Designing a binder against a histidine kinase from Phascolarctobacterium

The target is a histidine kinase from Phascolarctobacterium, possibly one domain of the full protein: MTEKVKETKVLDMEQKRADKIDKMQQFLTDNKIDCFDVQKIEDERHTTIFRSRMEVKGQILPMAVLMDDSVYIILQVQIAPQVIPEAKLPELAAAINNMNNNVRPFKFTVSEKGDFMLNACITAENNTFNPVLLNAIIGEALKFLEAQYSNIMEAIWKK
The starting binder is a minibinder of 89 residues: MTAEERFVKEHPADFLEELEHALTFFRPAFELFPDNPEIRERLAEILKRYAEAVRNADPEVRDAFYDIIKKASPGNEAIREVYEELKNQ

Computed backbone of the complex, before any changes:
Amino acid sequence: MTEKVKETKVLDMEQKRADKIDKMQQFLTDNKIDCFDVQKIEDERHTTIFRSRMEVKGQILPMAVLMDDSVYIILQVQIAPQVIPEAKLPELAAAINNMNNNVRPFKFTVSEKGDFMLNACITAENNTFNPVLLNAIIGEALKFLEAQYSNIMEAIWKK
Amino acid sequence: MTAEERFVKEHPADFLEELEHALTFFRPAFELFPDNPEIRERLAEILKRYAEAVRNADPEVRDAFYDIIKKASPGNEAIREVYEELKNQ
Repeated sequence: MTEKVKETKVLDMEQKRADKIDKMQQFLTDNKIDCFDVQKIEDERHTTIFRSRMEVKGQILPMAVLMDDSVYIILQVQIAPQVIPEAKLPELAAAINNMNNNVRPFKFTVSEKGDFMLNACITAENNTFNPVLLNAIIGEALKFLEAQYSNIMEAIWKK
Repeated sequence: MTAEERFVKEHPADFLEELEHALTFFRPAFELFPDNPEIRERLAEILKRYAEAVRNADPEVRDAFYDIIKKASPGNEAIREVYEELKNQ
């Protein structure tokens, strides 16, 4: 009984990941979307990364969708590479908190090294991942970043 | 060998992509904040650091590095000025 229960749980987690990946790949194929590069990571959660780019106000921003063994799907858009001055990071963090309070689906983060990101976390329950919804969220991220572009640049550079 | 020199050697395409992203990040900042000298100072600092990292890289990577900056120079005086400083070093 214990052995059978453990085996069933392992297969369920692997099936959930495989189902999400298959659904995502099928959606991309059906809609003739060929801008994603797929990378599998050798890690504990068997992460698969769908890498692409997003154009916002003439900037080409790296974008990734991360799927793993969990129920979580992570969208990441890199707003700035590690070019923000270290002295500006505390002010940016405060401004980010204000921006994060005004939206529900997205979270701005800045790393200790100055990597500035927009993140979204999406859940896929009971093998019901919906790539149409993910694509809509990507579109909302684009619209959000376009609308916030000046505020973002002010948070980084305004004196 | 520094960590950045190792990054250039092991992942040159990723390094060049990061350079392109940095340049596109700075371009509109000069237009939006023309009176902030820290923007040009930061760009110069970053490009100098990158130039040091590619100094001993494969010639193809080094040539691509300078070509990318050169191609970003038209229409942006600050990027052009930094490019000329790097080229003369």

Everything said here about structure and binding is computed, not measured, and whether any of these designs really binds is unknown.

The site combines three surfaces of the target. One is the helix near its C-terminus, with Tyr149, Met153, Glu154 and Trp157, followed by Lys158 and Lys159. The second is strand surface, including Leu61, Pro62, Gln78 and Ala80. The third is the loop from Pro81 to Pro85. The binder covers them with its helix 2, its helix 3 and the loop between. In the starting model, Phe25, Phe26 and Phe33 supply much of the greasy contact, His21 sits over the strands, and Arg42 reaches the loop. This start is the first working design, and each candidate is judged against the working design of its moment.

Following phenylalanine 33 to leucine and isoleucine 39 to tryptophan, the target is predicted to be bound far less well than by the working design. Phe33, in the loop, lies against Met153, Glu154, Trp157 and Lys158; Ile39, on helix 3, rests on Trp157. Leucine lacks phenylalanine's aromatic ring and tryptophan is much bulkier than isoleucine, which may upset the fit, but the model gives no reliable pose to show how. Both original residues stay.

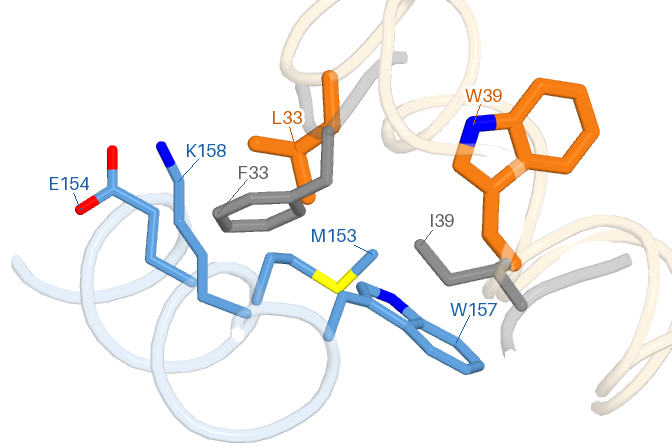
Phenylalanine 33 to leucine and isoleucine 39 to tryptophan, with the old side chains in gray, the new ones in orange, and target residues Met153, Glu154, Trp157 and Lys158 in blue. Dashes in these pictures mark polar contacts in a single prediction; the text counts only contacts that most of the models share.

Glutamate 17 to lysine with glutamate 38 to lysine yields a binder that, compared to the working design, is predicted to grip the target far less firmly. Glu17, on helix 2, lightly meets Arg53 and Pro62, while Glu38, on helix 3, forms a salt bridge with Lys159. Lysine probably turns attraction into repulsion near these basic residues. The new arrangement cannot be trusted in detail, and both glutamates are kept.

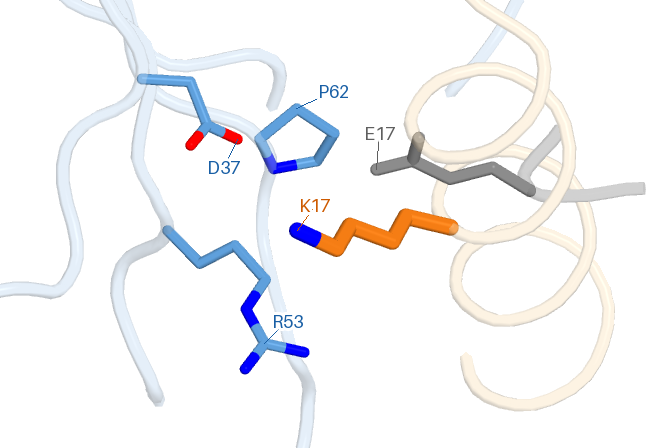
Glutamate 17 to lysine, shown with target residues Asp37, Arg53 and Pro62.

Judged against the working design, phenylalanine 25 to glutamate plus glutamate 38 to lysine is expected to confer greatly diminished binding. Phe25, on helix 2, is buried among Ala80, Val83, Met153, Ile156 and Trp157, and Glu38 still pairs with Lys159. A charged side chain is likely a poor substitute for phenylalanine in so nonpolar a pocket, though the two edits cannot be separated and no dependable pose emerges. Neither is carried forward.

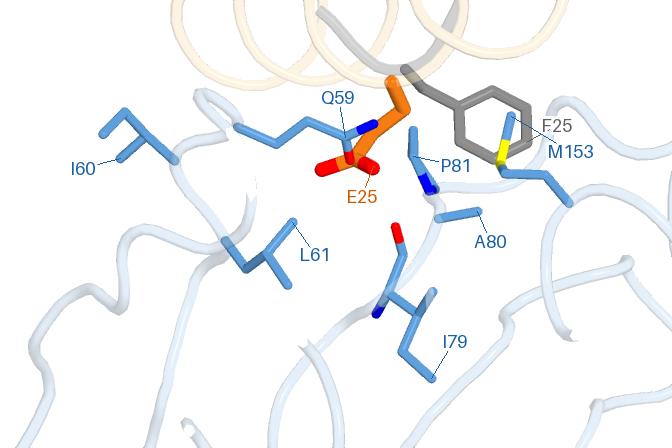
Phenylalanine 25 to glutamate, the variant laid onto the earlier design's pose, with target residues Gln59, Ile60, Leu61, Ile79, Ala80, Pro81 and Met153.

Under asparagine 36 to histidine and arginine 42 to lysine, binding to the target is predicted to be far worse. Asn36, in the loop, hydrogen-bonds to the backbone of Trp157 and lies against Lys159. Arg42, on helix 3, hydrogen-bonds to the backbone of Val83 and packs against Val83, Pro85 and Trp157. Lysine keeps the charge but has fewer hydrogen-bonding groups than arginine, a possible part of the loss. The contacts after the change remain unclear, and the working design is unchanged.

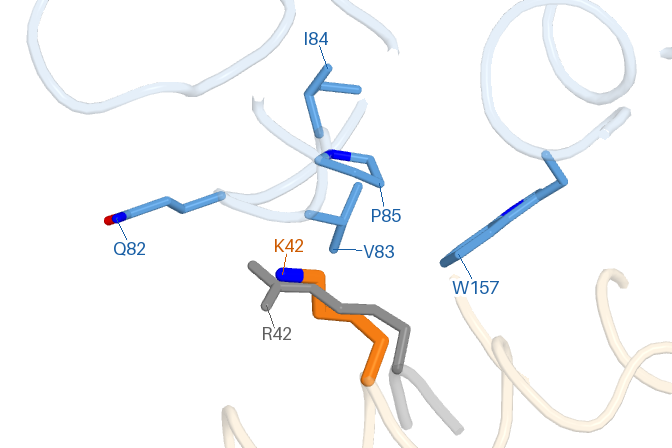
Arginine 42 to lysine, with target residues Gln82, Val83, Ile84, Pro85 and Trp157.

Following glutamate 17 to tryptophan and arginine 42 to glutamate, the target is predicted to be bound far less well than by the working design. Glu17 makes only its light contact with Arg53 and Pro62, whereas Arg42 holds the Val83 backbone and packs beside it. Glutamate reverses the charge at 42 and is shorter, so it probably cannot replace arginine there. The pose is too uncertain to confirm this, and both edits are dropped.

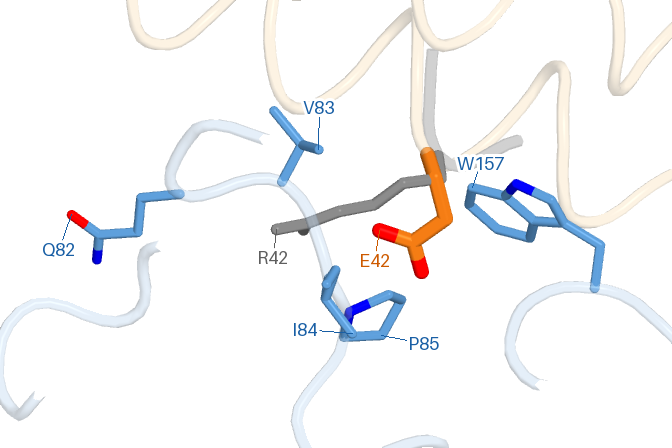
Arginine 42 to glutamate, with target residues Gln82, Val83, Ile84, Pro85 and Trp157.

Histidine 21 to lysine with arginine 42 to phenylalanine yields a binder predicted to grip the target far less firmly than the working design does. His21, on helix 2, packs against Leu61, Pro62, Gln78, Ala80 and Pro81, and hydrogen-bonds to Gln78 and to the backbone of Ile79. Phenylalanine at 42 cannot make arginine's hydrogen bond to Val83, a plausible contributor. With no settled pose, the share of each edit stays open, and His21 and Arg42 remain.

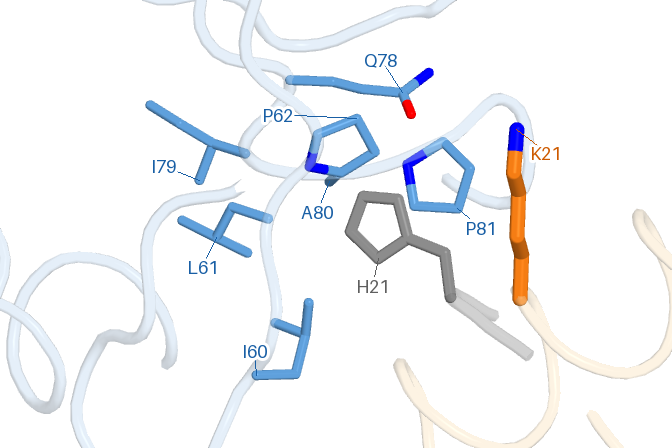
Histidine 21 to lysine, with target residues Ile60, Leu61, Pro62, Gln78, Ile79, Ala80 and Pro81.

Judged against the working design, the set glutamate 18 to alanine, phenylalanine 25 to tyrosine, isoleucine 39 to methionine and arginine 42 to glutamate is expected to confer much poorer binding. Glu18, on helix 2, packs against Pro81; the other three residues hold the contacts already described. The charge reversal at 42 may again hurt, but four simultaneous edits and an unreliable pose leave the cause unresolved. None is retained.

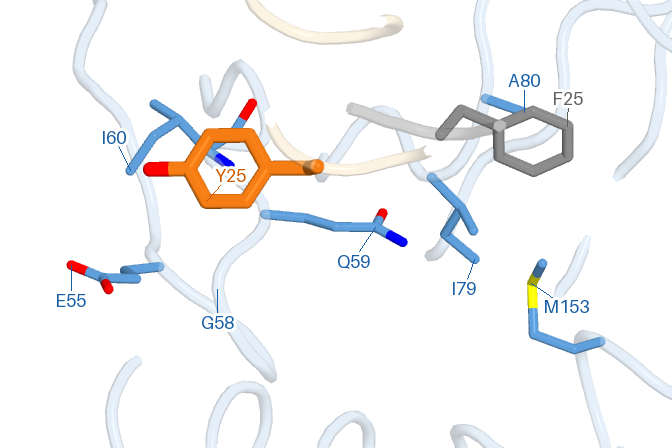
Phenylalanine 25 to tyrosine, the variant laid onto the earlier design's pose, with target residues Glu55, Gly58, Gln59, Ile60, Ile79, Ala80 and Met153.

Under histidine 21 to methionine, phenylalanine 33 to leucine, glutamate 38 to glutamine and arginine 49 to glutamine, binding is predicted to be far worse. His21 and Phe33 have broad contacts, Glu38 has its salt bridge to Lys159, and Arg49, on helix 3, only brushes Gln82. Neutral glutamine cannot keep that salt bridge, which may be one loss among several. The model does not fix the new contacts, and all four original residues stay.

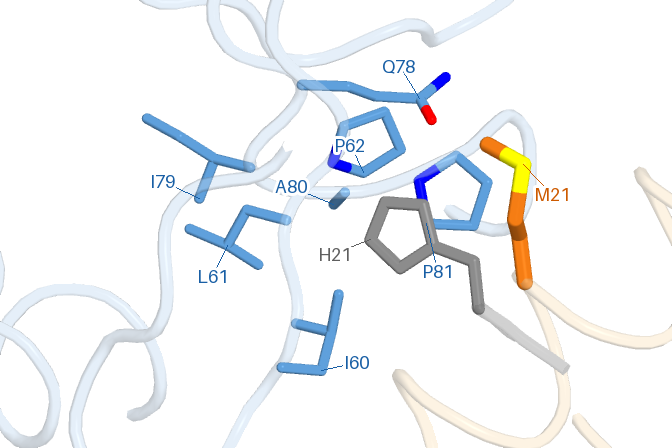
Histidine 21 to methionine, with target residues Ile60, Leu61, Pro62, Gln78, Ile79, Ala80 and Pro81.

Following proline 28 to glutamine and isoleucine 39 to valine, the target is predicted to be bound far better than by the working design. Pro28, on helix 2, merely packs against Tyr149. Gln28 hydrogen-bonds to Gln59, Tyr149 and the backbone of Lys57, while Val39 still rests on Trp157. Glutamine's polar side chain suits these partners, a likely reason for the gain, though the valine may also contribute. Both edits enter the working design, where Glu18 now also bonds to Gln82.

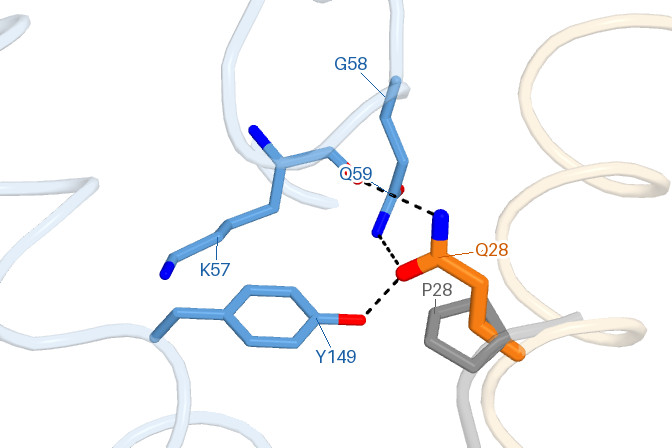
Proline 28 to glutamine, with target residues Lys57, Gly58, Gln59 and Tyr149.

Histidine 21 to phenylalanine with arginine 42 to tryptophan yields a binder predicted to grip the target far less firmly than the working design does. Phe21 keeps its packing on Leu61, Pro62, Gln78 and Pro81 and adds Gln59 and Ala80, but gives up the hydrogen bond to the Ile79 backbone. Trp42 meets Pro85, Lys88, Ile156 and Trp157, yet loses Arg42's bond to the Gln82 backbone, which may matter more than the added packing. Neither edit is adopted.

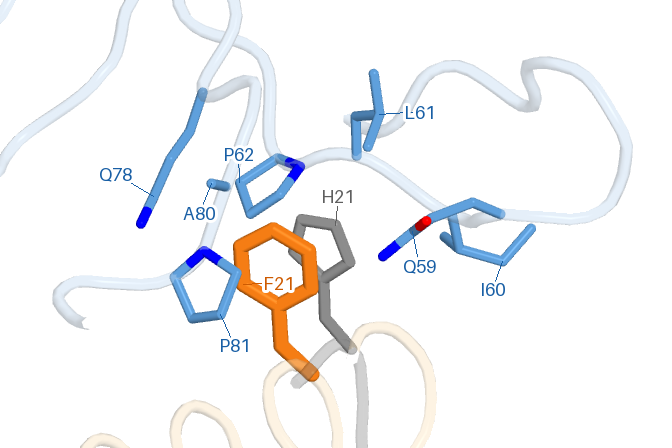
Histidine 21 to phenylalanine, with target residues Gln59, Ile60, Leu61, Pro62, Gln78, Ala80 and Pro81.

Judged against the working design, arginine 42 to asparagine plus tyrosine 50 to tryptophan is expected to confer much weaker binding. Asn42 bonds to the backbone of Val83 but no longer packs against that residue. Tyr50, on helix 3, lightly touches Pro81 and Gln82, and Trp50 has no steady contact. The smaller side chain at 42 probably covers less of the loop. Bonds to Gln82 from Glu4 and Glu18 also vanish, and the edits are set aside.

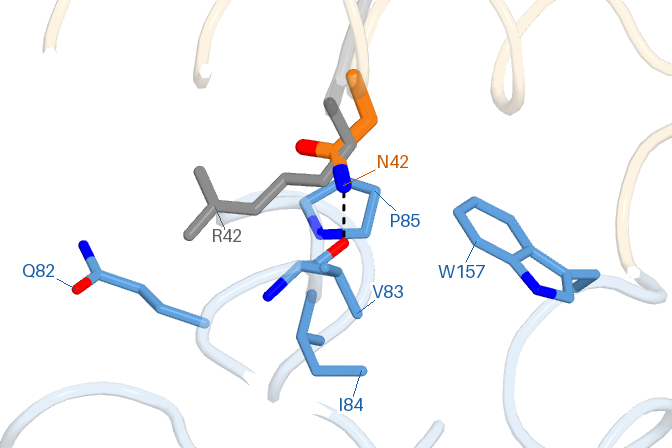
Arginine 42 to asparagine, with target residues Gln82, Val83, Ile84, Pro85 and Trp157.

Under glutamate 18 to glutamine and arginine 42 to tyrosine, binding to the target is predicted to be worse. Glu18 packs against Pro81, bonds to Gln82 and forms a salt bridge with Lys113; Gln18 retains only the packing. Tyr42 still meets Pro85 and Trp157 but loses Val83 and the bond to the Gln82 backbone. Uncharged glutamine cannot form the salt bridge, a probable part of the cost. The working design keeps Glu18 and Arg42.

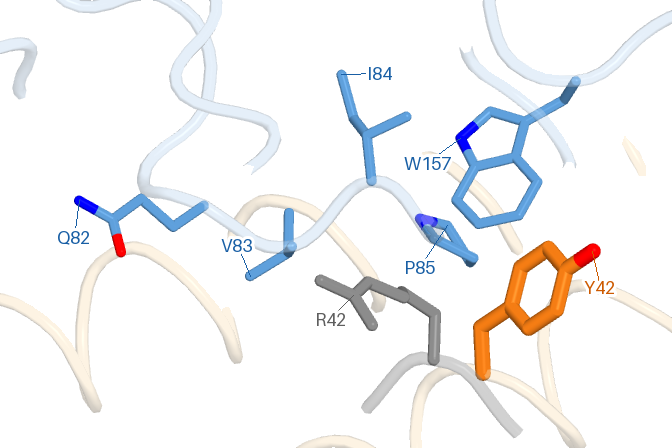
Arginine 42 to tyrosine, with target residues Gln82, Val83, Ile84, Pro85 and Trp157.

Following glutamate 17 to isoleucine, glutamate 18 to threonine, phenylalanine 26 to aspartate and phenylalanine 33 to histidine, the target is predicted to be bound far less well than by the working design. Glu17 and Glu18 form salt bridges with Arg53 and Lys113; Phe26, on helix 2, packs against Val83 and Trp157, and Phe33 lies on the C-terminal helix. Both acidic partners and much nonpolar surface go at once, a likely handicap, though no firm pose supports a finer account. All four edits are rejected.

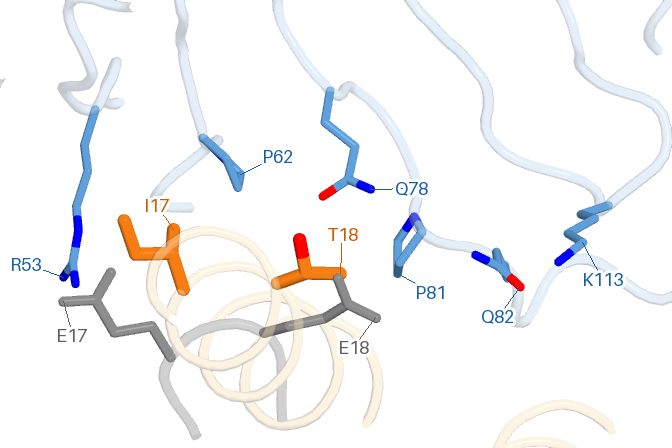
Glutamate 18 to threonine and glutamate 17 to isoleucine, with target residues Arg53, Pro62, Gln78, Pro81, Gln82 and Lys113.

Aspartate 14 to leucine, histidine 21 to phenylalanine, phenylalanine 25 to tyrosine and alanine 29 to isoleucine together yield a binder predicted to grip the target more firmly than the working design does. On helix 2, Asp14 had no steady contact, but Leu14 packs against Arg51. Phe21 gains Ile60 and Ala80, Tyr25 gains a hydrogen bond to Trp157, and Ile29 adds Met153 to Ala29's contact with Trp157. More nonpolar surface probably helps, although no single edit can claim the gain. All four are carried forward.

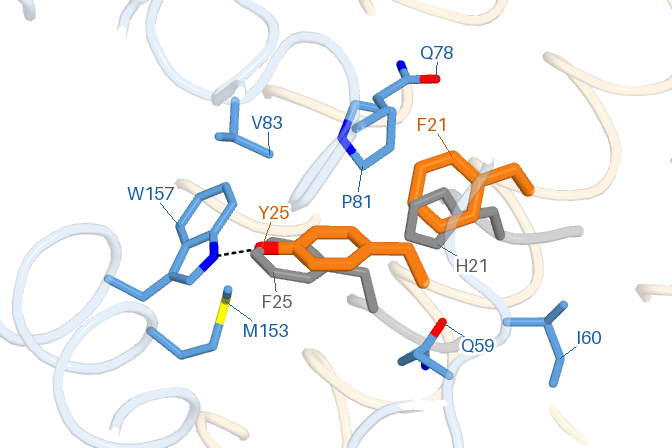
Histidine 21 to phenylalanine and phenylalanine 25 to tyrosine, with target residues Gln59, Ile60, Gln78, Pro81, Val83, Met153 and Trp157.

Judged against the working design, leucine 14 to tryptophan, glutamate 38 to valine, arginine 42 to phenylalanine and tyrosine 50 to asparagine are expected to confer much weaker binding. Trp14 adds Ile49 to its contact with Arg51, and Phe42 adds Ile84. Against that, Glu38's salt bridge with Lys88, Arg42's bond to the Gln82 backbone and Tyr50's bond to Gln82 all disappear. Extra packing seems not to repay these polar losses. The previous residues stay.

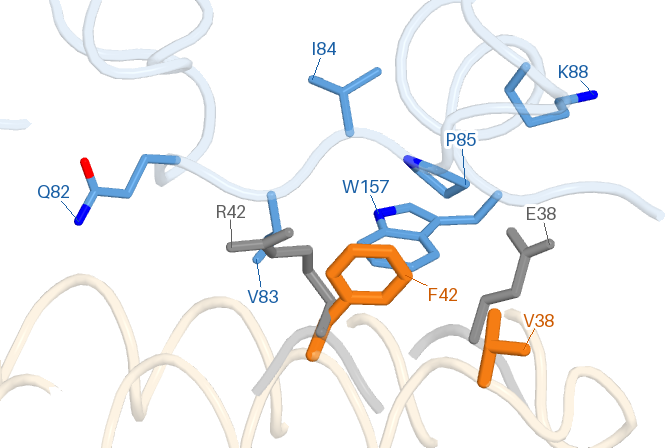
Arginine 42 to phenylalanine and glutamate 38 to valine, with target residues Gln82, Val83, Ile84, Pro85, Lys88 and Trp157.

Under alanine 22 to asparagine, phenylalanine 26 to leucine, phenylalanine 33 to valine and tyrosine 50 to phenylalanine, binding is predicted to be far worse. Ala22, on helix 2, only grazes Pro81; Phe26 packs against Trp157, Phe33 covers the C-terminal helix, and Tyr50 bonds to Gln82. Two aromatic rings and a hydroxyl group are lost, which may explain some of the drop, but the pose is not reliable enough to divide the blame. None of these edits is kept.

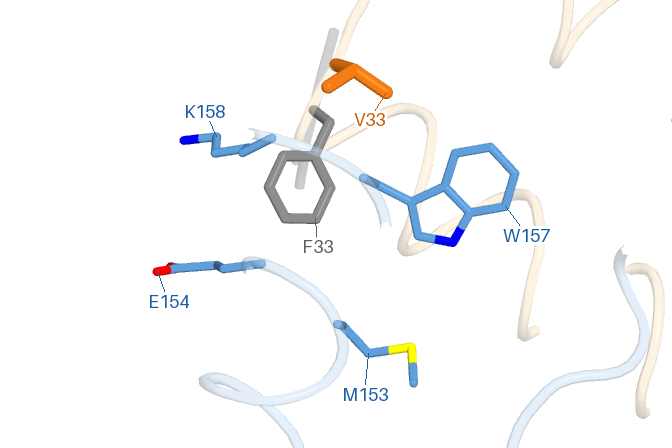
Phenylalanine 33 to valine, with target residues Met153, Glu154, Trp157 and Lys158.

Following threonine 24 to serine and proline 74 to glutamate, the target is predicted to be bound better than by the working design. Thr24, on helix 2, uses its backbone to hydrogen-bond to Gln59; Ser24 keeps that bond and adds one from its side chain. Serine's smaller size may ease this approach. Residue 74, on helix 4, has no steady target contact before or after, so the contacts do not reveal what glutamate contributes, if anything. Both edits are adopted.

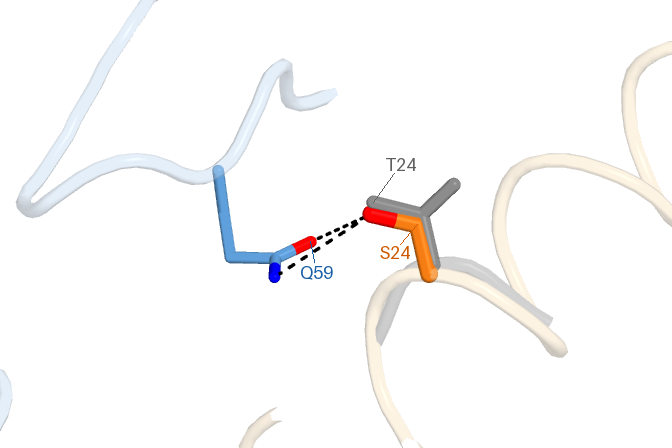
Threonine 24 to serine, with target residue Gln59.

This last working design is the best of the run, and is predicted to bind far better than the start: MTAEERFVKEHPALFLEELEFALSYFRQIFELFPDNPEVRERLAEILKRYAEAVRNADPEVRDAFYDIIKKASEGNEAIREVYEELKNQ

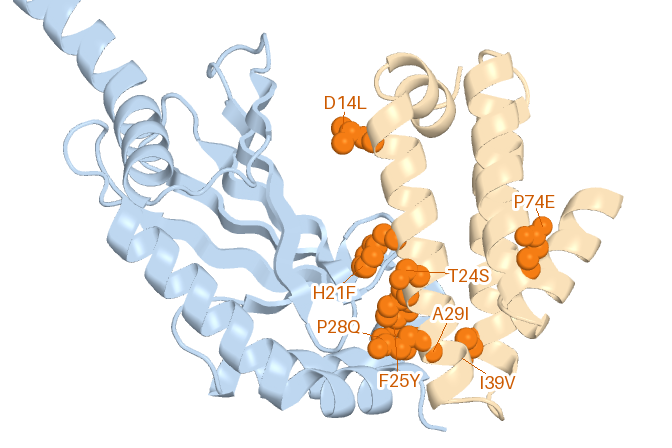
The whole final complex, with the target in pale blue, the binder in pale orange, and the side chains that differ from the start as orange spheres.

What this target wants, as far as the predictions show, is a nonpolar core ringed by well-placed polar and charged groups. Over the C-terminal helix, they favor phenylalanine at 26 and 33; every replacement tried there, whether smaller or more polar, came in a losing combination. Position 25 tolerates tyrosine but not, it seems, a charge. Isoleucine at 29 and a modest side chain such as valine at 39 also suit Trp157. Over the strands, phenylalanine at 21 and leucine at 14 belong to the best design. Phenylalanine at 21 also appeared in a losing pair, so its value may depend on what accompanies it.

The polar positions ask for more exact matches. Glutamine at 28 and serine at 24 serve Gln59, with glutamine also reaching Tyr149 and the backbone of Lys57. Arginine at 42 looks hardest to replace: lysine, glutamate, asparagine and three aromatic residues all appeared in losing candidates, perhaps because none both bonds and packs as arginine does. Asn36 bonds to the backbone of Trp157, and Tyr50 bonds to Gln82; both are best left alone. Near the target's basic residues, the predictions favor keeping glutamate at 17, 18 and 38, and avoiding lysine at 17 and 38. Since nearly all these edits were tested in company, each preference is a guide to the next design, not a settled rule.